# Fitting a helical minibinder to a ParB/Sulfiredoxin domain

The surface covered by this binder combines a helix face, part of a sheet and an adjoining loop, with aromatic side chains lying among charged ones. It belongs to a ParB/Sulfiredoxin domain-containing protein from Candidatus Shapirobacteria. All structures here were computed, and changes in binding reflect a model's assessment of each interface rather than measurements.

Target: MTERMVKLDKNVIFPTGYPRKESSINVGRVTRLEDLSLWDIMVDDIDGLLFVFEGNHRVGRALELAEGQEIPLDVERVSFQRKAEILAFQDKMANNGIRNYPDFIQRMQQLRKEK

Starting 94-residue binder: DIEDFIEAIFEFLENRFPGDPAMSLILDRWKYRLKRANPEQIKEILKDLREDVKEELEEYGDPEDAKDVLKELRELLEKPYKGDGEVYKLIKLF

At the start, the binder's second helix lay across the target's F53, I86 and F89, with arginines reaching the target's T16, D40 and E54. Its third helix offered acidic side chains to the target's R20 and K92. Each round placed replacements on the running best, initially this design.

## Round 1: D28Y/R36N/D52N

D28Y/R36N/D52N ranked lower than the start. The binder's R36 and D52 had formed salt bridges with the target's D40 and R20, which neutral asparagines cannot do, while tyrosine added bulk beside the target's F53. The model could not place the variant reliably, leaving its new contacts unknown.

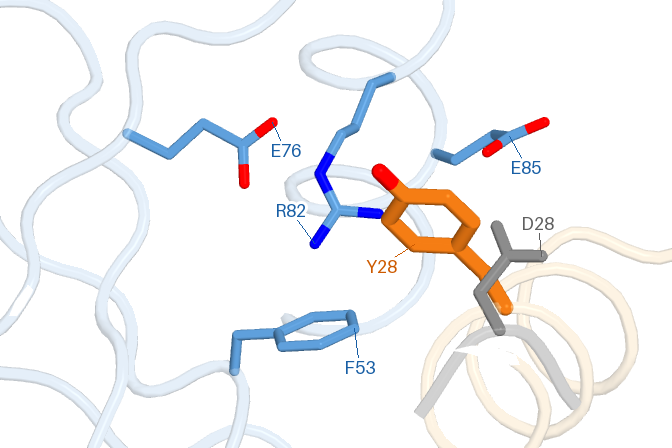
D28Y near the target's F53, R82 and E85, with the old side chain gray, the new one orange and target residues blue. Only one of the repeated predictions is pictured each time, with dashes for its possible hydrogen bonds; the text goes by what most predictions agree on, which may be fewer bonds.

## Round 2: A22E/R36Y/E51W

A22E/R36Y/E51W was predicted to bind worse. It put a charge where the binder's alanine had touched the target's F89, and removed charges facing the target's D40 and R20. Any of these could have hurt, but no dependable complex emerged to distinguish them.

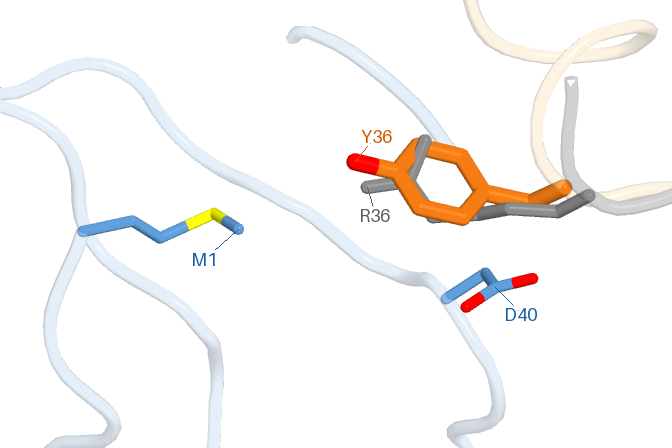
R36Y overlaid on the earlier pose, near the target's D40.

## Round 3: R29L/Y32V/R33Y

Affinity was expected to fall with R29L/Y32V/R33Y. The binder's R29 and Y32 had hydrogen-bonded to the target's T16 and the backbone of its D40, respectively, and R33 had paired with the target's E54. Leucine and valine side chains cannot hydrogen-bond, and tyrosine lacks arginine's charge. The variant's position was uncertain.

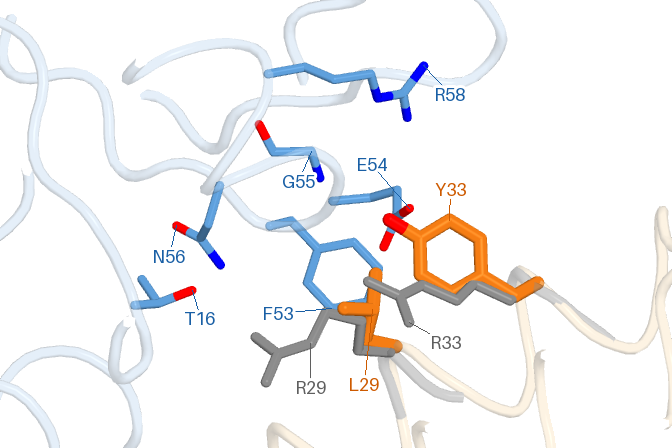
R29L and R33Y overlaid on the earlier pose, near the target's T16, F53 and E54.

## Round 4: A22H/R29H/E56D

A22H/R29H/E56D also ranked worse, with no reliable binding mode. Histidine may have been too bulky against the target's F89 at binder position 22, or too short to reach the target's T16 from position 29. E56D shortened the acid paired with the target's K92. The starting design remained the running best.

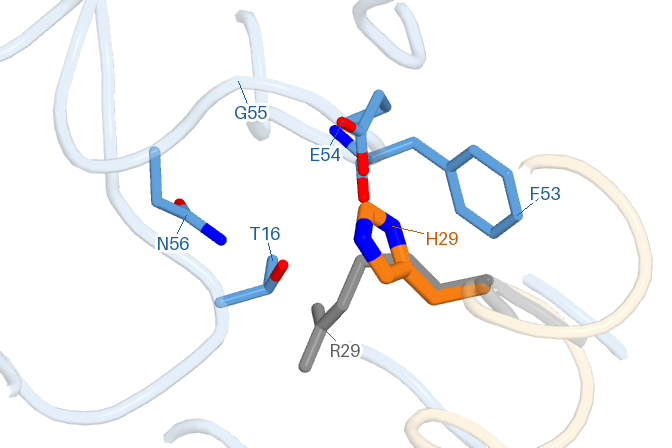
R29H overlaid on the earlier pose, near the target's T16 and F53.

## Round 5: P21L/Y32W/E56D

P21L/Y32W/E56D was predicted to bind more tightly and became the running best. Where proline had touched only the target's A88, leucine also reached A84 and E85. Tryptophan gave up tyrosine's backbone hydrogen bond and its contact with the target's M42, but lay against D40, F53 and E54. The binder's D56 only grazed the target's K92, losing the salt bridge.

Elsewhere, the binder's I26 met the target's F89, and its D28 paired with the target's R82. Broader nonpolar contact plausibly outweighed the polar losses, though no replacement was tested alone.

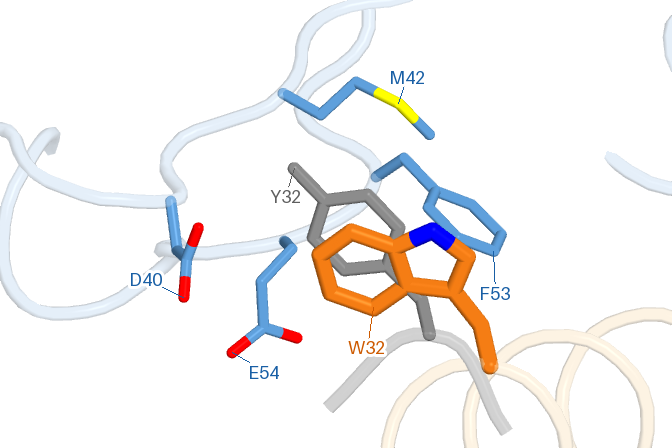
Y32W beside the target's D40, M42, F53 and E54.

## Round 6: A22M/L25W/W32Y

A22M/L25W/W32Y ranked far below the new running best and could not be positioned with confidence. The binder's L25 had nestled among the target's F53, E85, I86 and F89, with A22 also against F89. Enlarging both may have overfilled this patch, while W32Y undid one of the preceding replacements.

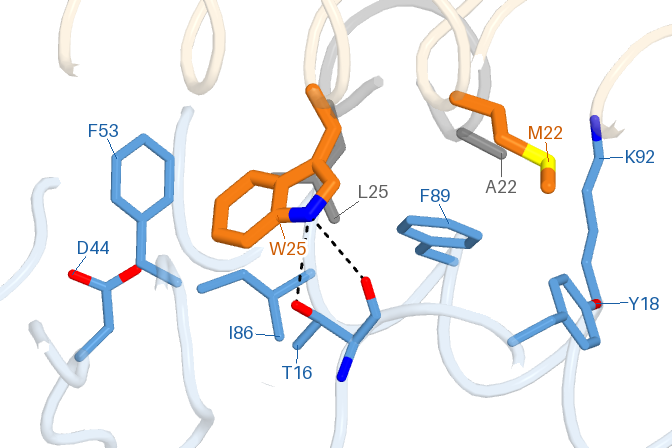
L25W and A22M near the target's F53, I86 and F89.

## Round 7: A22L/W32E/E59P

A22L/W32E/E59P was expected to reduce affinity sharply. The structure was unreliable, but chemistry suggested several causes. Leucine added bulk by the target's F89, and glutamate replaced an aromatic ring between the target's acidic D40 and E54. Proline could have distorted the binder's third helix where E59 had touched the target's Y18.

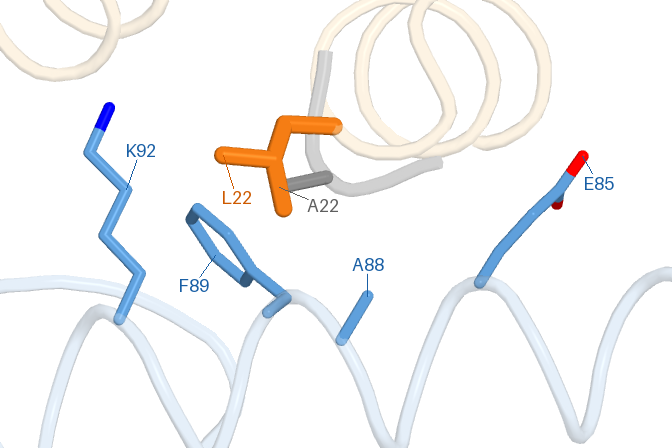
A22L near the target's A88, F89 and K92.

## Round 8: D28N/R29L/Y60E

Much weaker binding was predicted for D28N/R29L/Y60E. It removed the charge paired with the target's R82, the arginine that now hydrogen-bonded to the backbones of the target's T16 and F53, and the ring resting on the target's K92. With the placement unresolved, their shares of the loss were unclear.

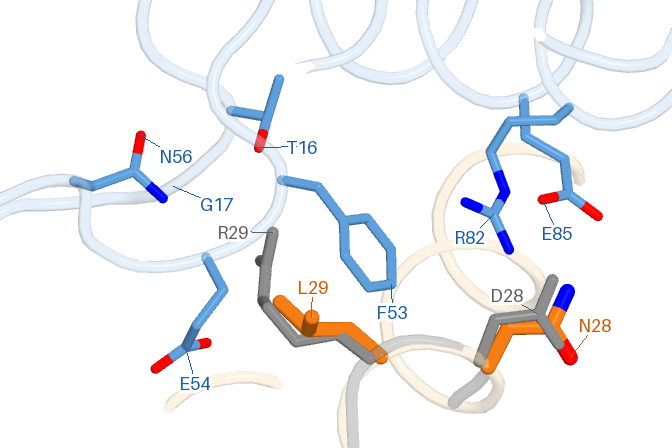
R29L and D28N overlaid on the earlier pose, near the target's T16, F53, R82 and E85.

## Round 9: D52H/E55R/E59G

D52H/E55R/E59G ranked far worse, again without a trustworthy complex. The binder's D52 and E55 had both formed salt bridges with the target's R20, so removing one charge and reversing the other probably turned attraction into repulsion. Glycine also took away the side chain touching the target's Y18.

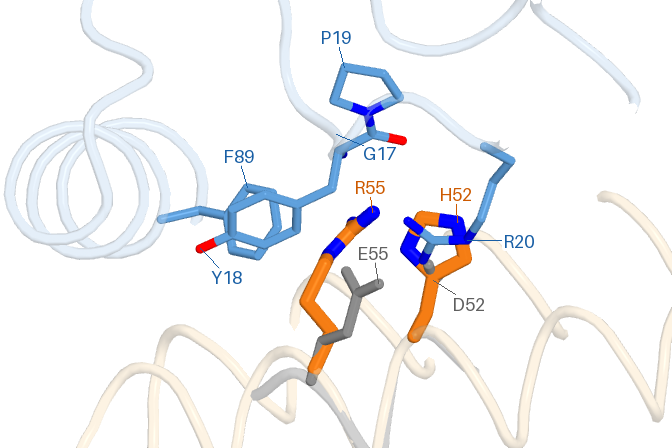
E55R and D52H overlaid on the earlier pose, near the target's Y18 and R20.

## Round 10: R29L/R33H/E55G

R29L/R33H/E55G was predicted to bind much worse. The original side chains had supplied hydrogen bonds to the target's T16 and F53 and salt bridges to its E54 and R20. The shorter, largely uncharged substitutes seemed unlikely to preserve these, and the model found no convincing alternative arrangement.

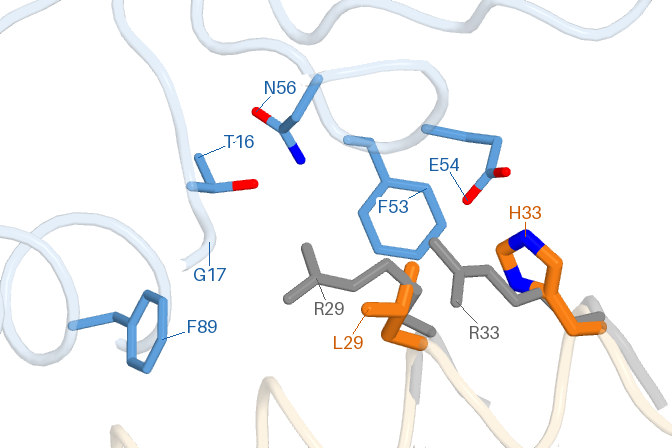
R29L and R33H overlaid on the earlier pose, near the target's T16, F53 and E54.

## Round 11: S24N/D28N/D56V

S24N/D28N/D56V ranked lower. The binder's N24 touched the target's E85 as serine had, and V56 made firmer contact with the target's F89 and K92 than aspartate had. The binder's N28 hydrogen-bonded to E85, relieving a close approach of like charges but surrendering the salt bridge to the target's R82. That bridge may have been worth more than the gains.

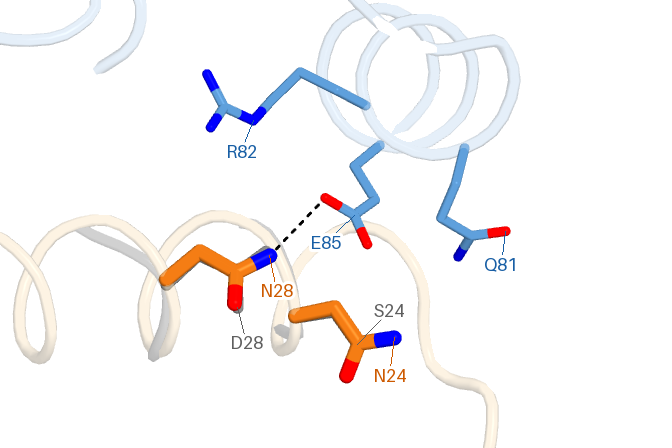
D28N and S24N near the target's Q81, R82 and E85.

## Round 12: L21A/D28S/R29L

A large drop in affinity was expected from L21A/D28S/R29L. Alanine offered less surface to the target's A84, E85 and A88, serine had no charge for its R82, and leucine could not hydrogen-bond to its backbone. No pose was credible enough to check these inferences, and the round 5 design stayed the running best.

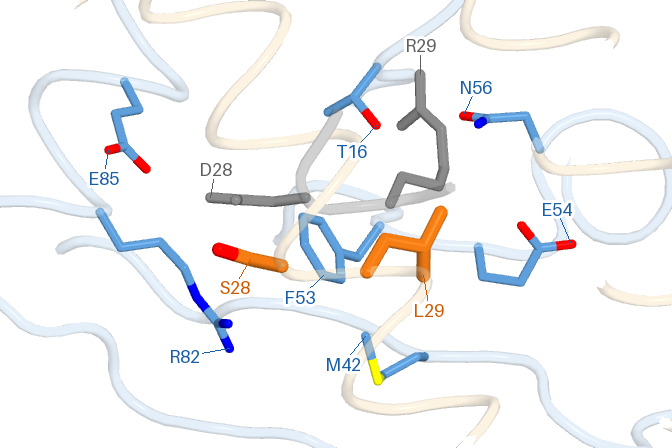
R29L and D28S near the target's T16, F53, R82 and E85.

## Round 13: A22T/E59W/Y60S

A22T/E59W/Y60S was predicted to bind far more tightly and was carried forward. Threonine kept alanine's contact with the target's F89, added A88 and hydrogen-bonded to K92, suggesting that a small polar side chain suited this site.

Where the binder's E59 had touched only the target's Y18, tryptophan spread across Y18, P19, K92, M93, N96 and I98, with a backbone hydrogen bond to N96. Serine merely brushed the target's K92, perhaps leaving room that tyrosine had occupied. Burying the indole was an appealing explanation, but the three replacements share the credit.

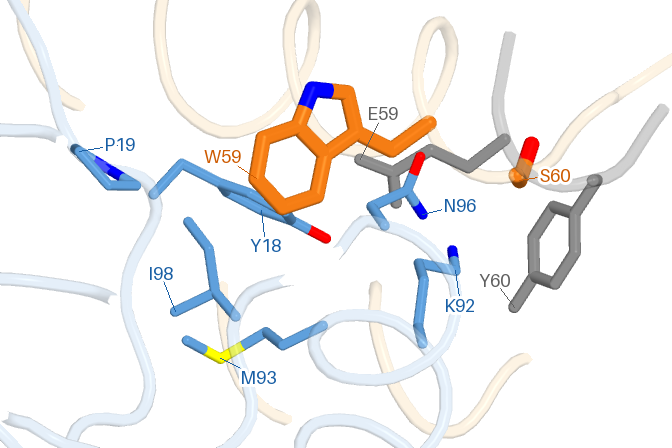
E59W and Y60S near the target's Y18, P19, K92, M93, N96 and I98.

## Round 14: L21I/D28E/E51Q

L21I/D28E/E51Q ranked much lower than this running best. Isoleucine lost leucine's contact with the target's A84. The binder's E28 kept the bridge to the target's R82 but left F53, while Q51 still touched the target's R20. The binder's R33 also came near R20, a like charge. These modest shifts did not readily explain so large a fall.

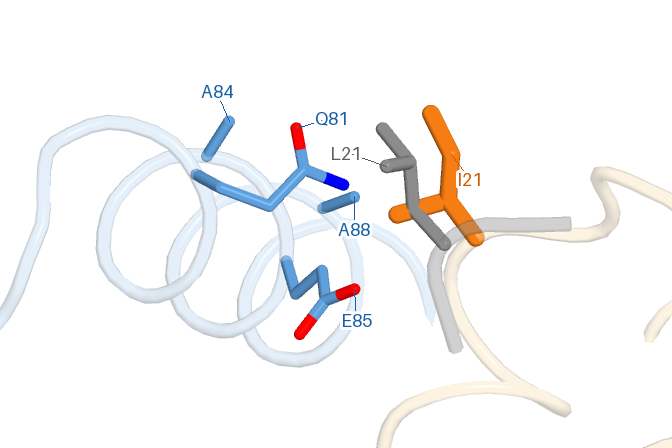
L21I near the target's A84, E85 and A88.

## Round 15: R29I/R36K/D56S

R29I/R36K/D56S was predicted to bind far more weakly. Isoleucine still lay against the target's F53 but lost arginine's hydrogen bonds, whereas lysine preserved the bridge to the target's D40. In the running best, the binder's D56 had hydrogen-bonded to the target's Y18 and paired with K92; serine made no steady contact.

The binder's D28 also lost the target's R82, and its I26 left the target's F89. Losing polar anchors on both helices may have loosened the whole interface.

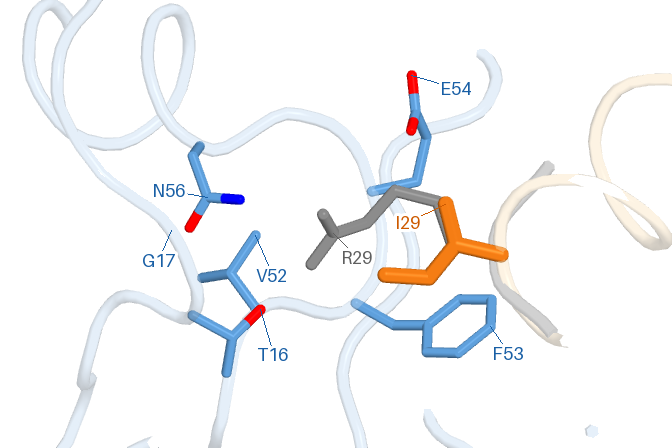
R29I near the target's T16, F53 and E54.

## Round 16: D48S/E51D/D52V

D48S/E51D/D52V was expected to reduce affinity. The binder's D48 and D52 had both paired with the target's R20. Serine now scarcely reached it, and valine touched the target's Y18 instead. The binder's D51 formed a new bridge to R20, apparently too little compensation, and its W59 lost the hydrogen bond to the target's N96.

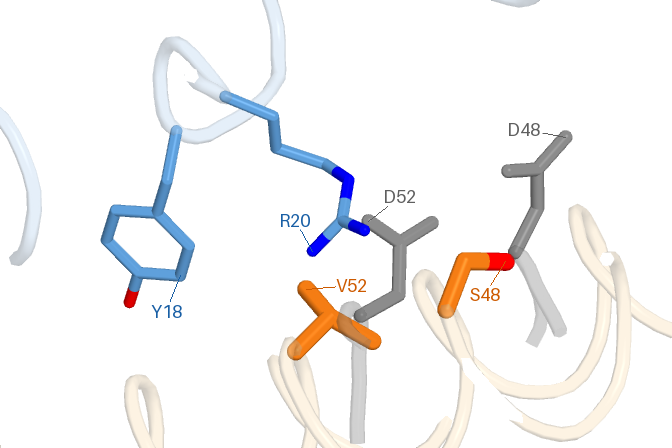
D52V and D48S near the target's Y18 and R20.

## Round 17: S24N/K43E/E55I

S24N/K43E/E55I ranked higher and became the running best. By this stage the binder's E55 lay against the target's Y18 without bridging to R20, so isoleucine offered that ring a nonpolar neighbour at little apparent cost. The binder's N24 only skimmed the target's Q81 and E85, and neither side chain at binder position 43 made steady contact.

The binder's L25 traded the target's F53 for T16, and its R29 lost one hydrogen bond to T16 but kept those to the backbone. These mixed changes did not establish the source of the gain.

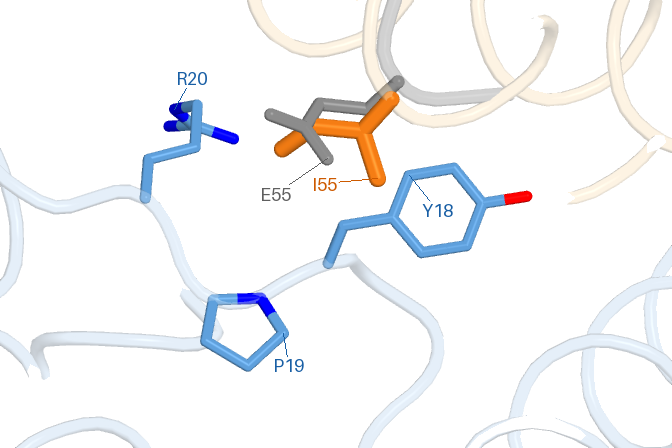
E55I near the target's Y18, P19 and R20.

## The resulting design

The best design combined P21L/Y32W/E56D, A22T/E59W/Y60S and S24N/K43E/E55I. It ranked far above the start, with a confidently predicted interface.

Its sequence: DIEDFIEAIFEFLENRFPGDLTMNLILDRWKWRLKRANPEQIEEILKDLREDVKIDLEWSGDPEDAKDVLKELRELLEKPYKGDGEVYKLIKLF

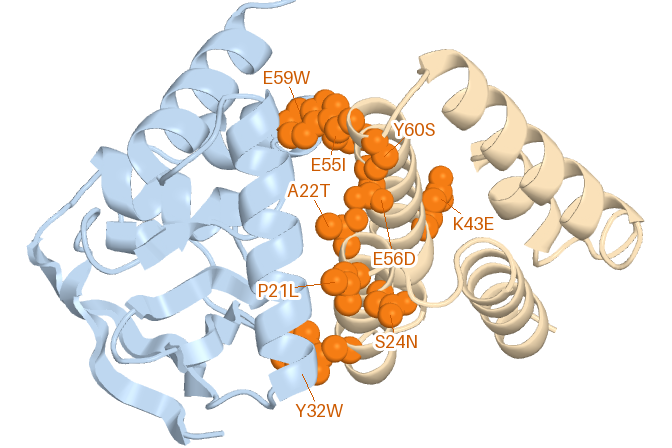
The whole final complex, with the target pale blue, the binder pale orange and side chains that differ from the start as orange spheres.

## What this target wants

Because replacements always came in groups, these preferences are inferences. The predictions favor nonpolar contact along both binder helices: L21, L25 and I26 against the target's E85–F89 helix face, W32 over its M42 and F53, I55 beside its Y18, and W59 among its Y18, K92, N96 and I98. Small polar side chains, T22 and S60, suit the target's K92.

They also favor complementary polar groups around that core. The binder's R29 hydrogen-bonds to the target's backbone at T16 and F53, and every variant replacing it ranked lower. Basic residues at binder positions 33 and 36 match the target's E54 and D40. Aspartates fit at binder position 28 for the target's R82, at 48 and 52 for its R20, and at 56 for its Y18 and K92.

The predictions argue against removing those charges, facing the target's R20 with another positive charge, enlarging binder positions 22 and 25 much further, or putting proline or glycine into the third helix.